Biochemist: The target is an HPt domain-containing protein from Eubacteriales: MVDFHKLRELGFDSENAKERFLGSEEFYFSCMKIYIRANDIAKLTELCRACDWENALECVHTMKGSTGNLALYGLYSHYSAMTDLFRSGEPLKAASLLPEAQEMEEKMRSAAGFYSAPEDV

The starting nanobody, numbered sequentially along its chain, is: QVQLQESGGGLVQPGGSLRLSCAASGLSDDVLQESWYRQAPGKERELVATTLSALGATQYADSVKGRFTISRDNAKNTVSLQMNSLKPEDTAVYYCNLYVYRSGRVYQYWGQGTQVTVSS

Computed backbone of the complex, before any changes:
């Protein structure tokens, strides 16, 4: 179901995740589905396009927390950088990081098997 | 700095209840997860209950599901463990724990522990 090898390209820390998720791949996957179903990357994309920087900051800060919960520390660090840029009054610089975020989010969805089969059990 | 203080432990009869609390100070938006662990004599420390800060997901060890409830009060910066239908095998030192991501690493911060004894 989840391709943990691909997740490591996104900074996935398997030892940390194993400890925090009681060794349960099922629990981890259920948490991953919460994040994917929220679809915050699409929300962030729309907010940045509208130059709604206050709401974009709120959105990316949530994504920072969620990716940290999922032990996806590459994404966490990327969203932390975006958060810092928004807070320092550099929203155009923050938004310039969005294309890389979109690429990483697509890799995460692929690794989670979200698009591979409609019902895999 | 992050500091954790547990309270609410004690002696209780089987079937009884206790509520543990953990007061936290020095928190930041780098906190990932708040947890309760326990350690019985001669055993390794084990995760009992956890709550994921941003996703809001909770999970419990199988041995406590349906009996224990973890909750957070953001206004007081406290995390609590409501422990119902206590059994002698729940006897342990209970520790509050935070997972924090900082400088490319995950850190754990521990409280001092509070003793829970379930005995007739």
């Amino acid at each position: 179901m989840v391709d943990f090898h691909k997740l490591r390209e996104l900074g996935f820390d398997s030892e940390n995740a194993k400890e925090r998720f009681l060794g349960s791949e099922e629990f981890y996957f259920s948490c991953m589905k919460i994040y994917i179903r929220a679809n915050d990357i699409a929300k962030l994309t729309e907010l940045c396009r509208a130059c709604d920087w206050e709401n974009a900051l709120e959105c990316v800060h949530t994504m920072k927390g969620s990716t940290g919960n999922l032990a996806l520390y590459g994404l966490y660090s990327h969203y932390s950088a975006m958060t810092d840029l928004f807070r320092s009054g550099e929203p155009l610089k923050a938004a310039s990081l969005l294309p890389e975020a979109q690429e990483m989010e697509e890799k995460m969805r692929s690794a989670a098997g979200f698009y591979s089969a409609p019902e895999d059990v | 700095q992050v500091q954790l203080q547990e309270s609410g432990g004690g002696l209780v009869q089987p079937g009884g209840s206790l509520r543990l609390s953990c007061a936290a100070s020095g928190l930041s938006d780098d906190v990932l997860q708040e947890s309760w662990y326990r350690q019985a004599p001669g055993k390794e420390r084990e995760l009992v209950a956890t709550t994921l800060s941003a996703l809001g997901a909770t999970q419990y060890a199988d041995s406590v599901k349906g009996r224990f409830t973890i909750s957070r009060d953001n206004a007081k910066n406290t995390v609590s463990l409501q422990m119902n239908s206590l059994k002698p095998e729940d006897t342990a030192v209970y520790y509050c724990n935070l997972y924090v991501y900082r400088s490319g690493r995950v850190y754990q911060y521990w409280g001092q522990g509070t003793q829970v004894t379930v005995s007739s």

Structural biologist: Every structure and binding outcome here is computed, and none is measured.

Biochemist: Where does the Y99R mutant land relative to the starting design?

Structural biologist: Below it, by prediction. In the binder's CDR3, Y99 lies against target E19 and R20 and hydrogen-bonds to E19. Arginine keeps both neighbors and forms a salt bridge with E19, but positive charge beside R20 may offset that gain. Binder D29 also loses its hydrogen bond to target H61.

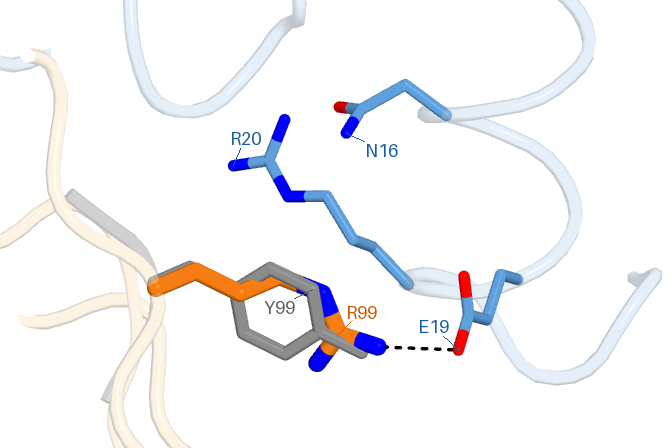
Y99R near target N16, E19 and R20, with the old side chain gray, the new one orange and target residues blue. Throughout, dashed lines are the polar contacts of just the one model drawn; a bond that most other predictions lack is treated as absent in the text.

Biochemist: What is the expected outcome of Y101H?

Structural biologist: Likely weaker binding than the parent, still the starting design. Either ring at this CDR3 position rests against target Y73 and Y76, so the contacts don't explain the drop. Perhaps the more polar histidine suits that aromatic surface less well.

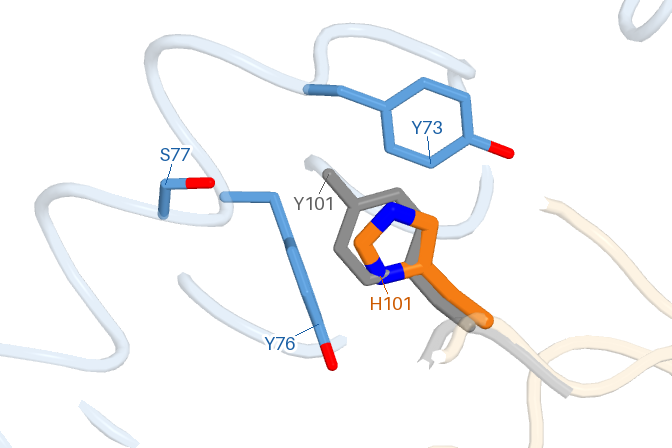
Y101H near target Y73, Y76 and S77.

Biochemist: Is Y101V going to bind worse?

Structural biologist: No, about equally in the prediction, so Y101 stays. Valine keeps target Y76 but gives up Y73, as does binder L32. Apparently a small hydrophobic side chain can stand in for the ring.

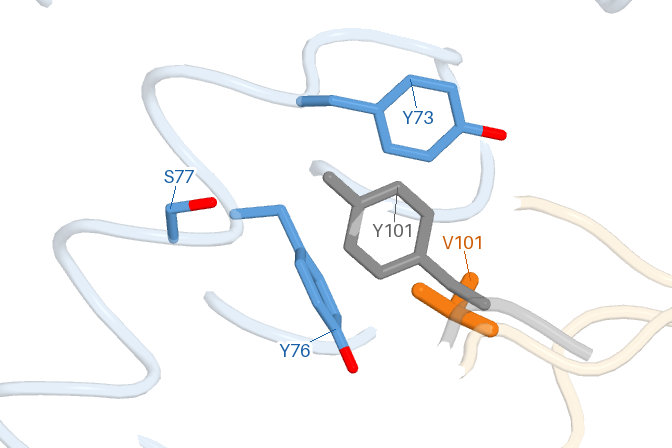
Y101V near target Y73, Y76 and S77.

Biochemist: Where does Q33H fall?

Structural biologist: Below the parent in predicted binding. Q33, in CDR1, lies along target R20 and hydrogen-bonds to both its side chain and backbone. Histidine trades the R20 backbone bond for one to the backbone of target N69. That may be a poor exchange, or the rigid ring may fit less comfortably.

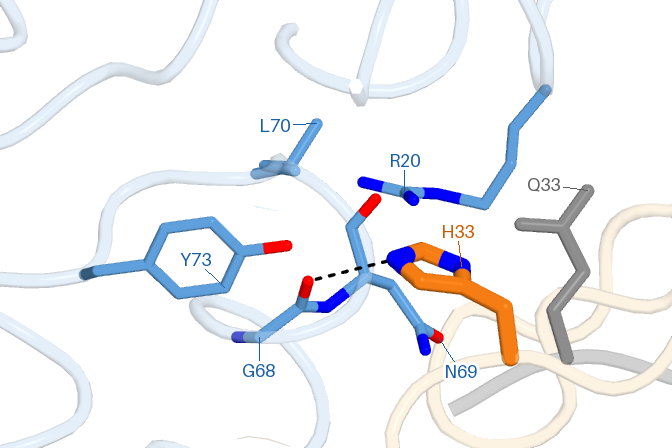
Q33H near target R20, N69 and Y73.

Biochemist: What should we expect from L52F?

Structural biologist: Likely improved binding, making this the new parent. Leucine at this CDR2 position touches target F21 and N69, and phenylalanine also reaches F27. Fuller coverage of that aromatic patch plausibly helps, even though binder D29 loses its bonds to target H61 and R87, and binder Q33 a hydrogen bond to R20.

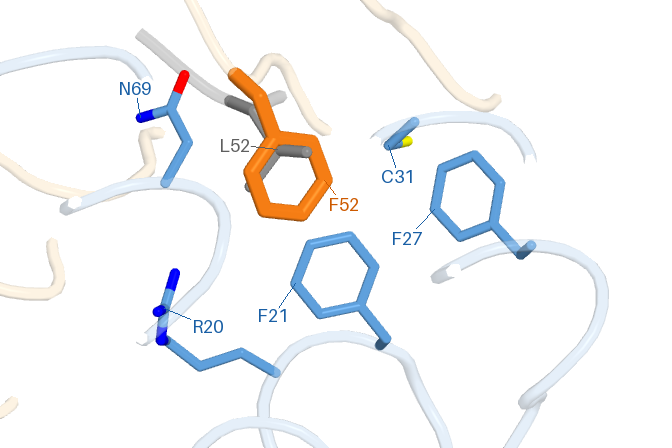
L52F near target F21, F27 and N69.

Biochemist: Does the double mutant L55W, V106L bind worse?

Structural biologist: Yes, far worse in the model. In CDR2, L55 nestles among target Y35, S66, N69 and L70. Tryptophan adds F21, C31 and a hydrogen bond to S66, but loses Y35. The backbones of binder residues 32, 54 and 55 all lose their hydrogen bonds to N69. In CDR3, leucine at 106 keeps target N16 but loses Y73. I suspect the bulky tryptophan unseats the loops, though the mutations can't be judged separately.

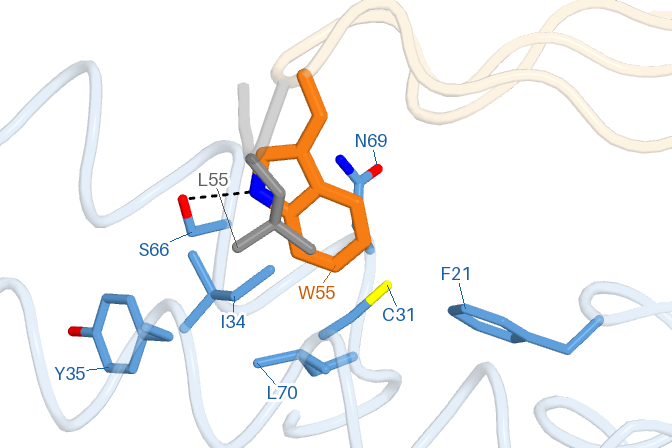
L55W near target F21, C31, Y35, S66, N69 and L70.

Biochemist: How does L32I compare with the parent?

Structural biologist: It is predicted to come out ahead, and it joins F52 in the new parent. Isoleucine in CDR1 keeps leucine's contacts with target R20, G68 and Y73 and its backbone bond to N69. It adds contact with Y76 and a backbone bond to R20. Nearby, binder D29 engages target H61 and K64, while binder D30 loses its salt bridge to K64. Branching close to the backbone may help seat the loop.

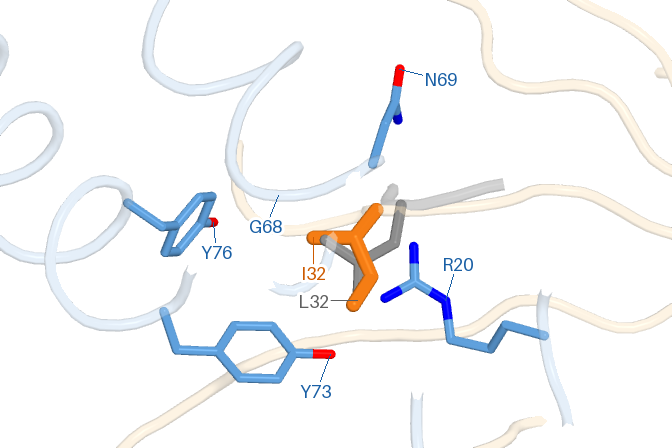
L32I near target R20, G68, N69, Y73 and Y76.

Biochemist: What is the forecast for F52L with A54S?

Structural biologist: Likely comparable binding, so neither is kept. Leucine now reaches target F21, F27 and N69, just as phenylalanine does. Serine at 54, also in CDR2, preserves alanine's fit against target G65 and S66 and its backbone bond to N69, with no new bond from the hydroxyl. Binder A57 also meets F27.

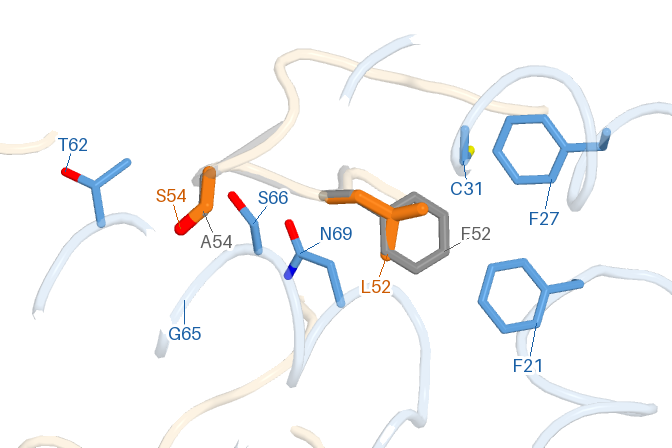
F52L and A54S near target F21, F27, G65, S66 and N69.

Biochemist: Will I32P with F52W weaken binding?

Structural biologist: Yes, by a large predicted margin. Tryptophan keeps the target partners of F52, but proline only grazes N69, abandoning R20, G68, Y73, Y76 and the backbone bonds of I32. Binder D29 also ends up near the like charge of target D84. Proline restricts the backbone and has no amide hydrogen to donate, so it is the likelier cause, though this pair doesn't isolate it.

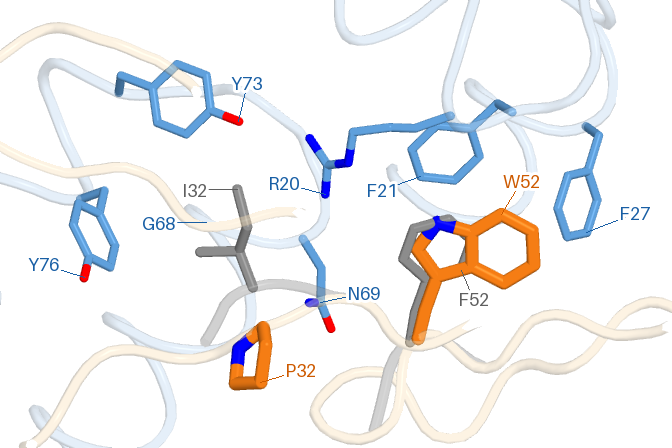
I32P and F52W near target R20, F21, F27, N69, Y73 and Y76.

Biochemist: Where does F52R land?

Structural biologist: Below the parent, according to the prediction. Arginine still touches target F21 and N69 and adds a hydrogen bond to the R20 backbone, but loses F27. A charged group seems a poor substitute for hydrophobic contact here.

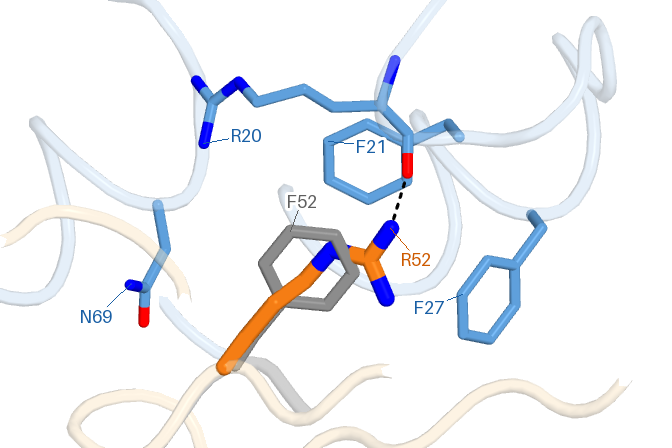
F52R near target R20, F21, F27 and N69.

Biochemist: What is expected of G104P?

Structural biologist: Binding likely on a level with the parent, which is retained. Neither residue at this CDR3 position makes lasting contact with the target, which may be why proline is tolerated. Binder D30 gains bonds to target K64 and Y76, without evident benefit.

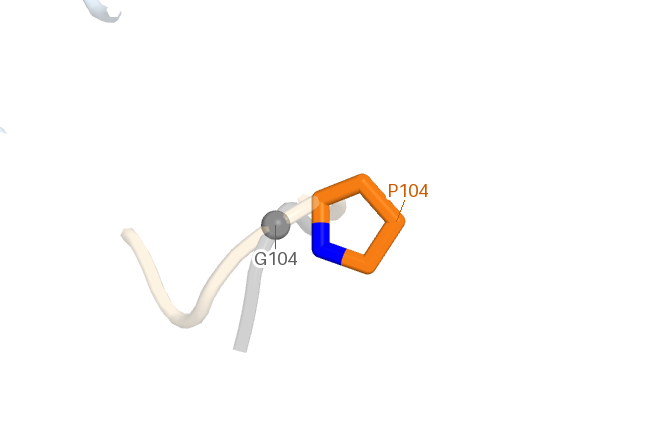
G104P, with no target residue close enough to be drawn.

Biochemist: Is Q33Y with V106H going to bind worse?

Structural biologist: No, it is modelled as about equal, and the parent stands. Tyrosine stays against target R20 without glutamine's hydrogen bonds, and binder I32 and Y99 lose contact with R20. Histidine at 106 keeps valine's contacts with target N16 and Y73 and adds a hydrogen bond to N16. Gains may balance losses, but neither mutation is isolated.

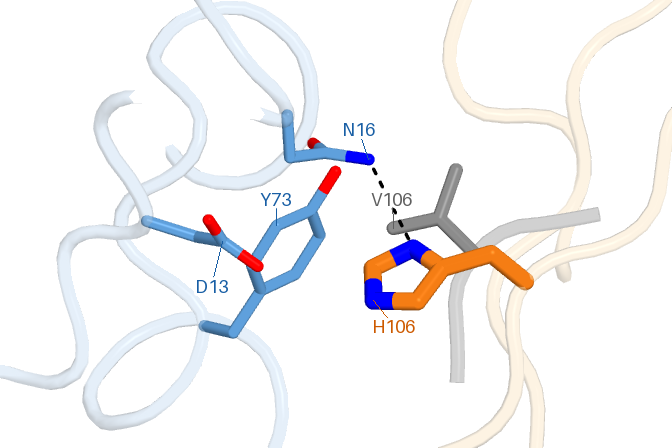
V106H near target D13, N16 and Y73.

Biochemist: Where does D30N sit relative to the parent?

Structural biologist: On par in predicted binding, so it isn't adopted. In this parent, D30 of CDR1 only brushes target Y76, and asparagine does likewise. The negative charge appears dispensable.

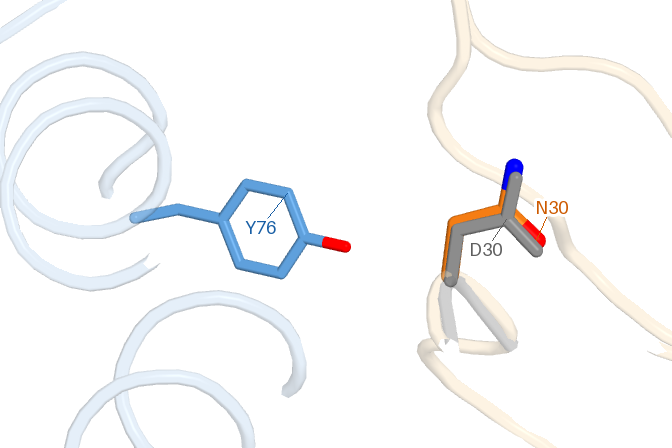
D30N near target Y76.

Biochemist: What is the outlook for F52L alone?

Structural biologist: Likely comparable binding, and F52 stays. Leucine covers target F21, F27 and N69 and also touches C31. It misses F27 in the starting design but reaches it with I32 present, so covering the patch may matter more than having a ring.

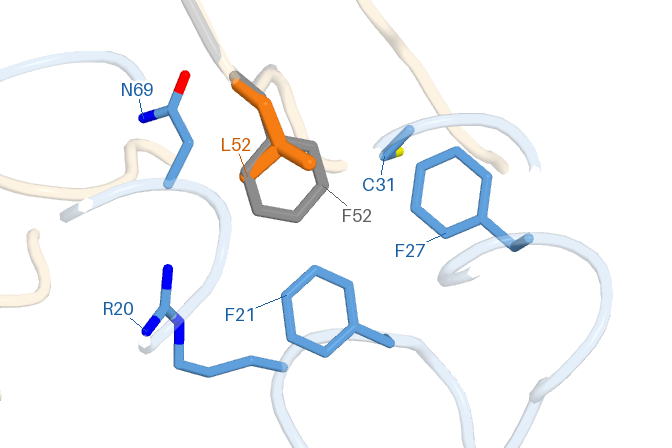
F52L near target F21, F27, C31 and N69.

Biochemist: Does I32M bind worse?

Structural biologist: Yes, it is predicted to. Methionine keeps the backbone bonds and contacts with target G68, Y73 and Y76, but no longer rests against R20. Binder D29 also loses its contact with target H61 and its backbone bond to K64. A flexible, unbranched side chain may position CDR1 less well.

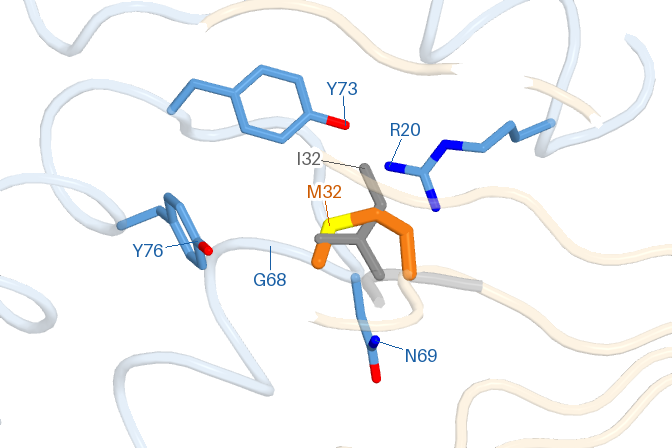
I32M near target R20, G68, N69, Y73 and Y76.

Biochemist: How does D30Y place?

Structural biologist: Level with the parent in the prediction, so D30 remains. Tyrosine also just skims target Y76, while binder I32 loses contact with that residue. Position 30 seems peripheral, since added bulk makes as little difference as removing charge.

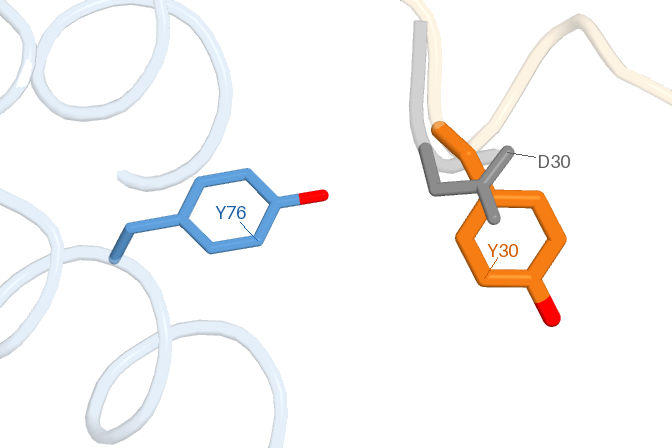
D30Y near target Y76.

Biochemist: What outcome is expected for Q59L?

Structural biologist: Likely similar binding, so it isn't carried forward. Q59 in CDR2 lies against target L22 and F27, and leucine adds F21. Although that looks a good hydrophobic match, the contacts don't explain why it brings no clear gain.

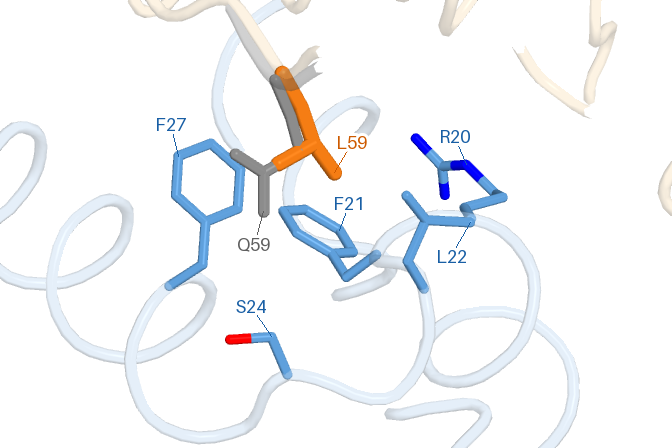
Q59L near target F21, L22 and F27.

Biochemist: Is F52W with A57I going to bind worse?

Structural biologist: No, it is predicted to bind better, and both mutations are kept. Tryptophan retains target F21, F27 and N69. In the same loop, A57 hardly reaches target C31 and I34, whereas isoleucine settles against both and against F27. Filling that hydrophobic space is a plausible explanation, but neither mutation appears alone, so the credit belongs to the pair.

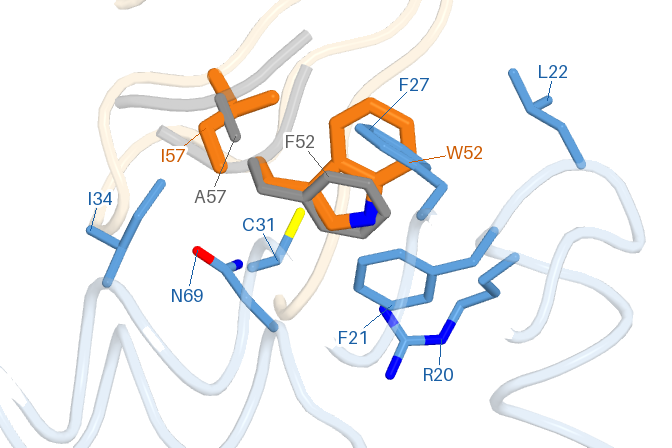
F52W and A57I near target F21, F27, C31, I34 and N69.

Biochemist: Which design is best overall?

Structural biologist: That one, which carries L32I, L52W and A57I relative to the start. Its predicted binding is far better than the starting design's, and its interface is modelled with confidence.

Its sequence is: QVQLQESGGGLVQPGGSLRLSCAASGLSDDVIQESWYRQAPGKERELVATTWSALGITQYADSVKGRFTISRDNAKNTVSLQMNSLKPEDTAVYYCNLYVYRSGRVYQYWGQGTQVTVSS

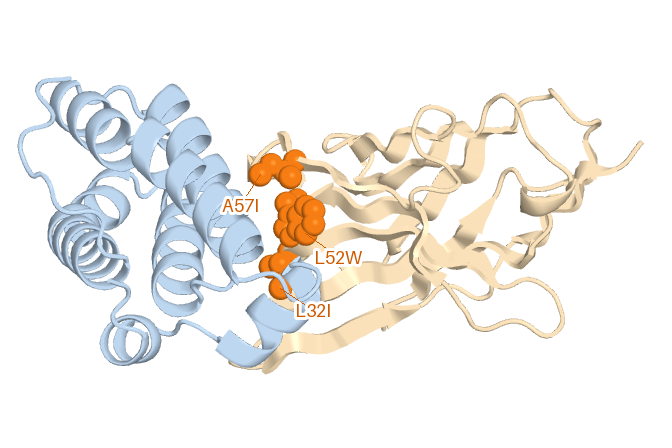
The final complex, with the target pale blue, the binder pale orange and side chains that differ from the start as orange spheres.

Biochemist: What does this target want from a binder?

Structural biologist: The predictions favor hydrophobic coverage of target F21, F27, C31 and I34 by CDR2. Phenylalanine or, with I32 present, leucine serves at binder position 52, and the best design pairs tryptophan there with isoleucine at 57. It keeps a small residue at 54, against target G65 and S66, and leucine at 55, beside Y35 and L70. Target N69 looks like an anchor, bonding to the backbones of binder residues 32, 54 and 55.

In CDR1, the predictions favor isoleucine at 32, between target R20 and the Y73 and Y76 rings. The best design also retains Q33 against R20, and D29 paired with target K64 and R87. In CDR3, it keeps Y99 beside target E19 and R20 and V106 against N16 and Y73, while tyrosine or valine serves at 101. Binder positions 30 and 104 seem tolerant.

The predictions disfavor arginine at 52 or 99, histidine at 33 or 101, and methionine at 32. The largest predicted losses come from double mutants containing proline at 32 or tryptophan at 55, both of which disrupt backbone bonds to N69. They favor filling the hydrophobic surface while preserving those bonds, and an added salt bridge or hydrogen bond is no guarantee of a gain.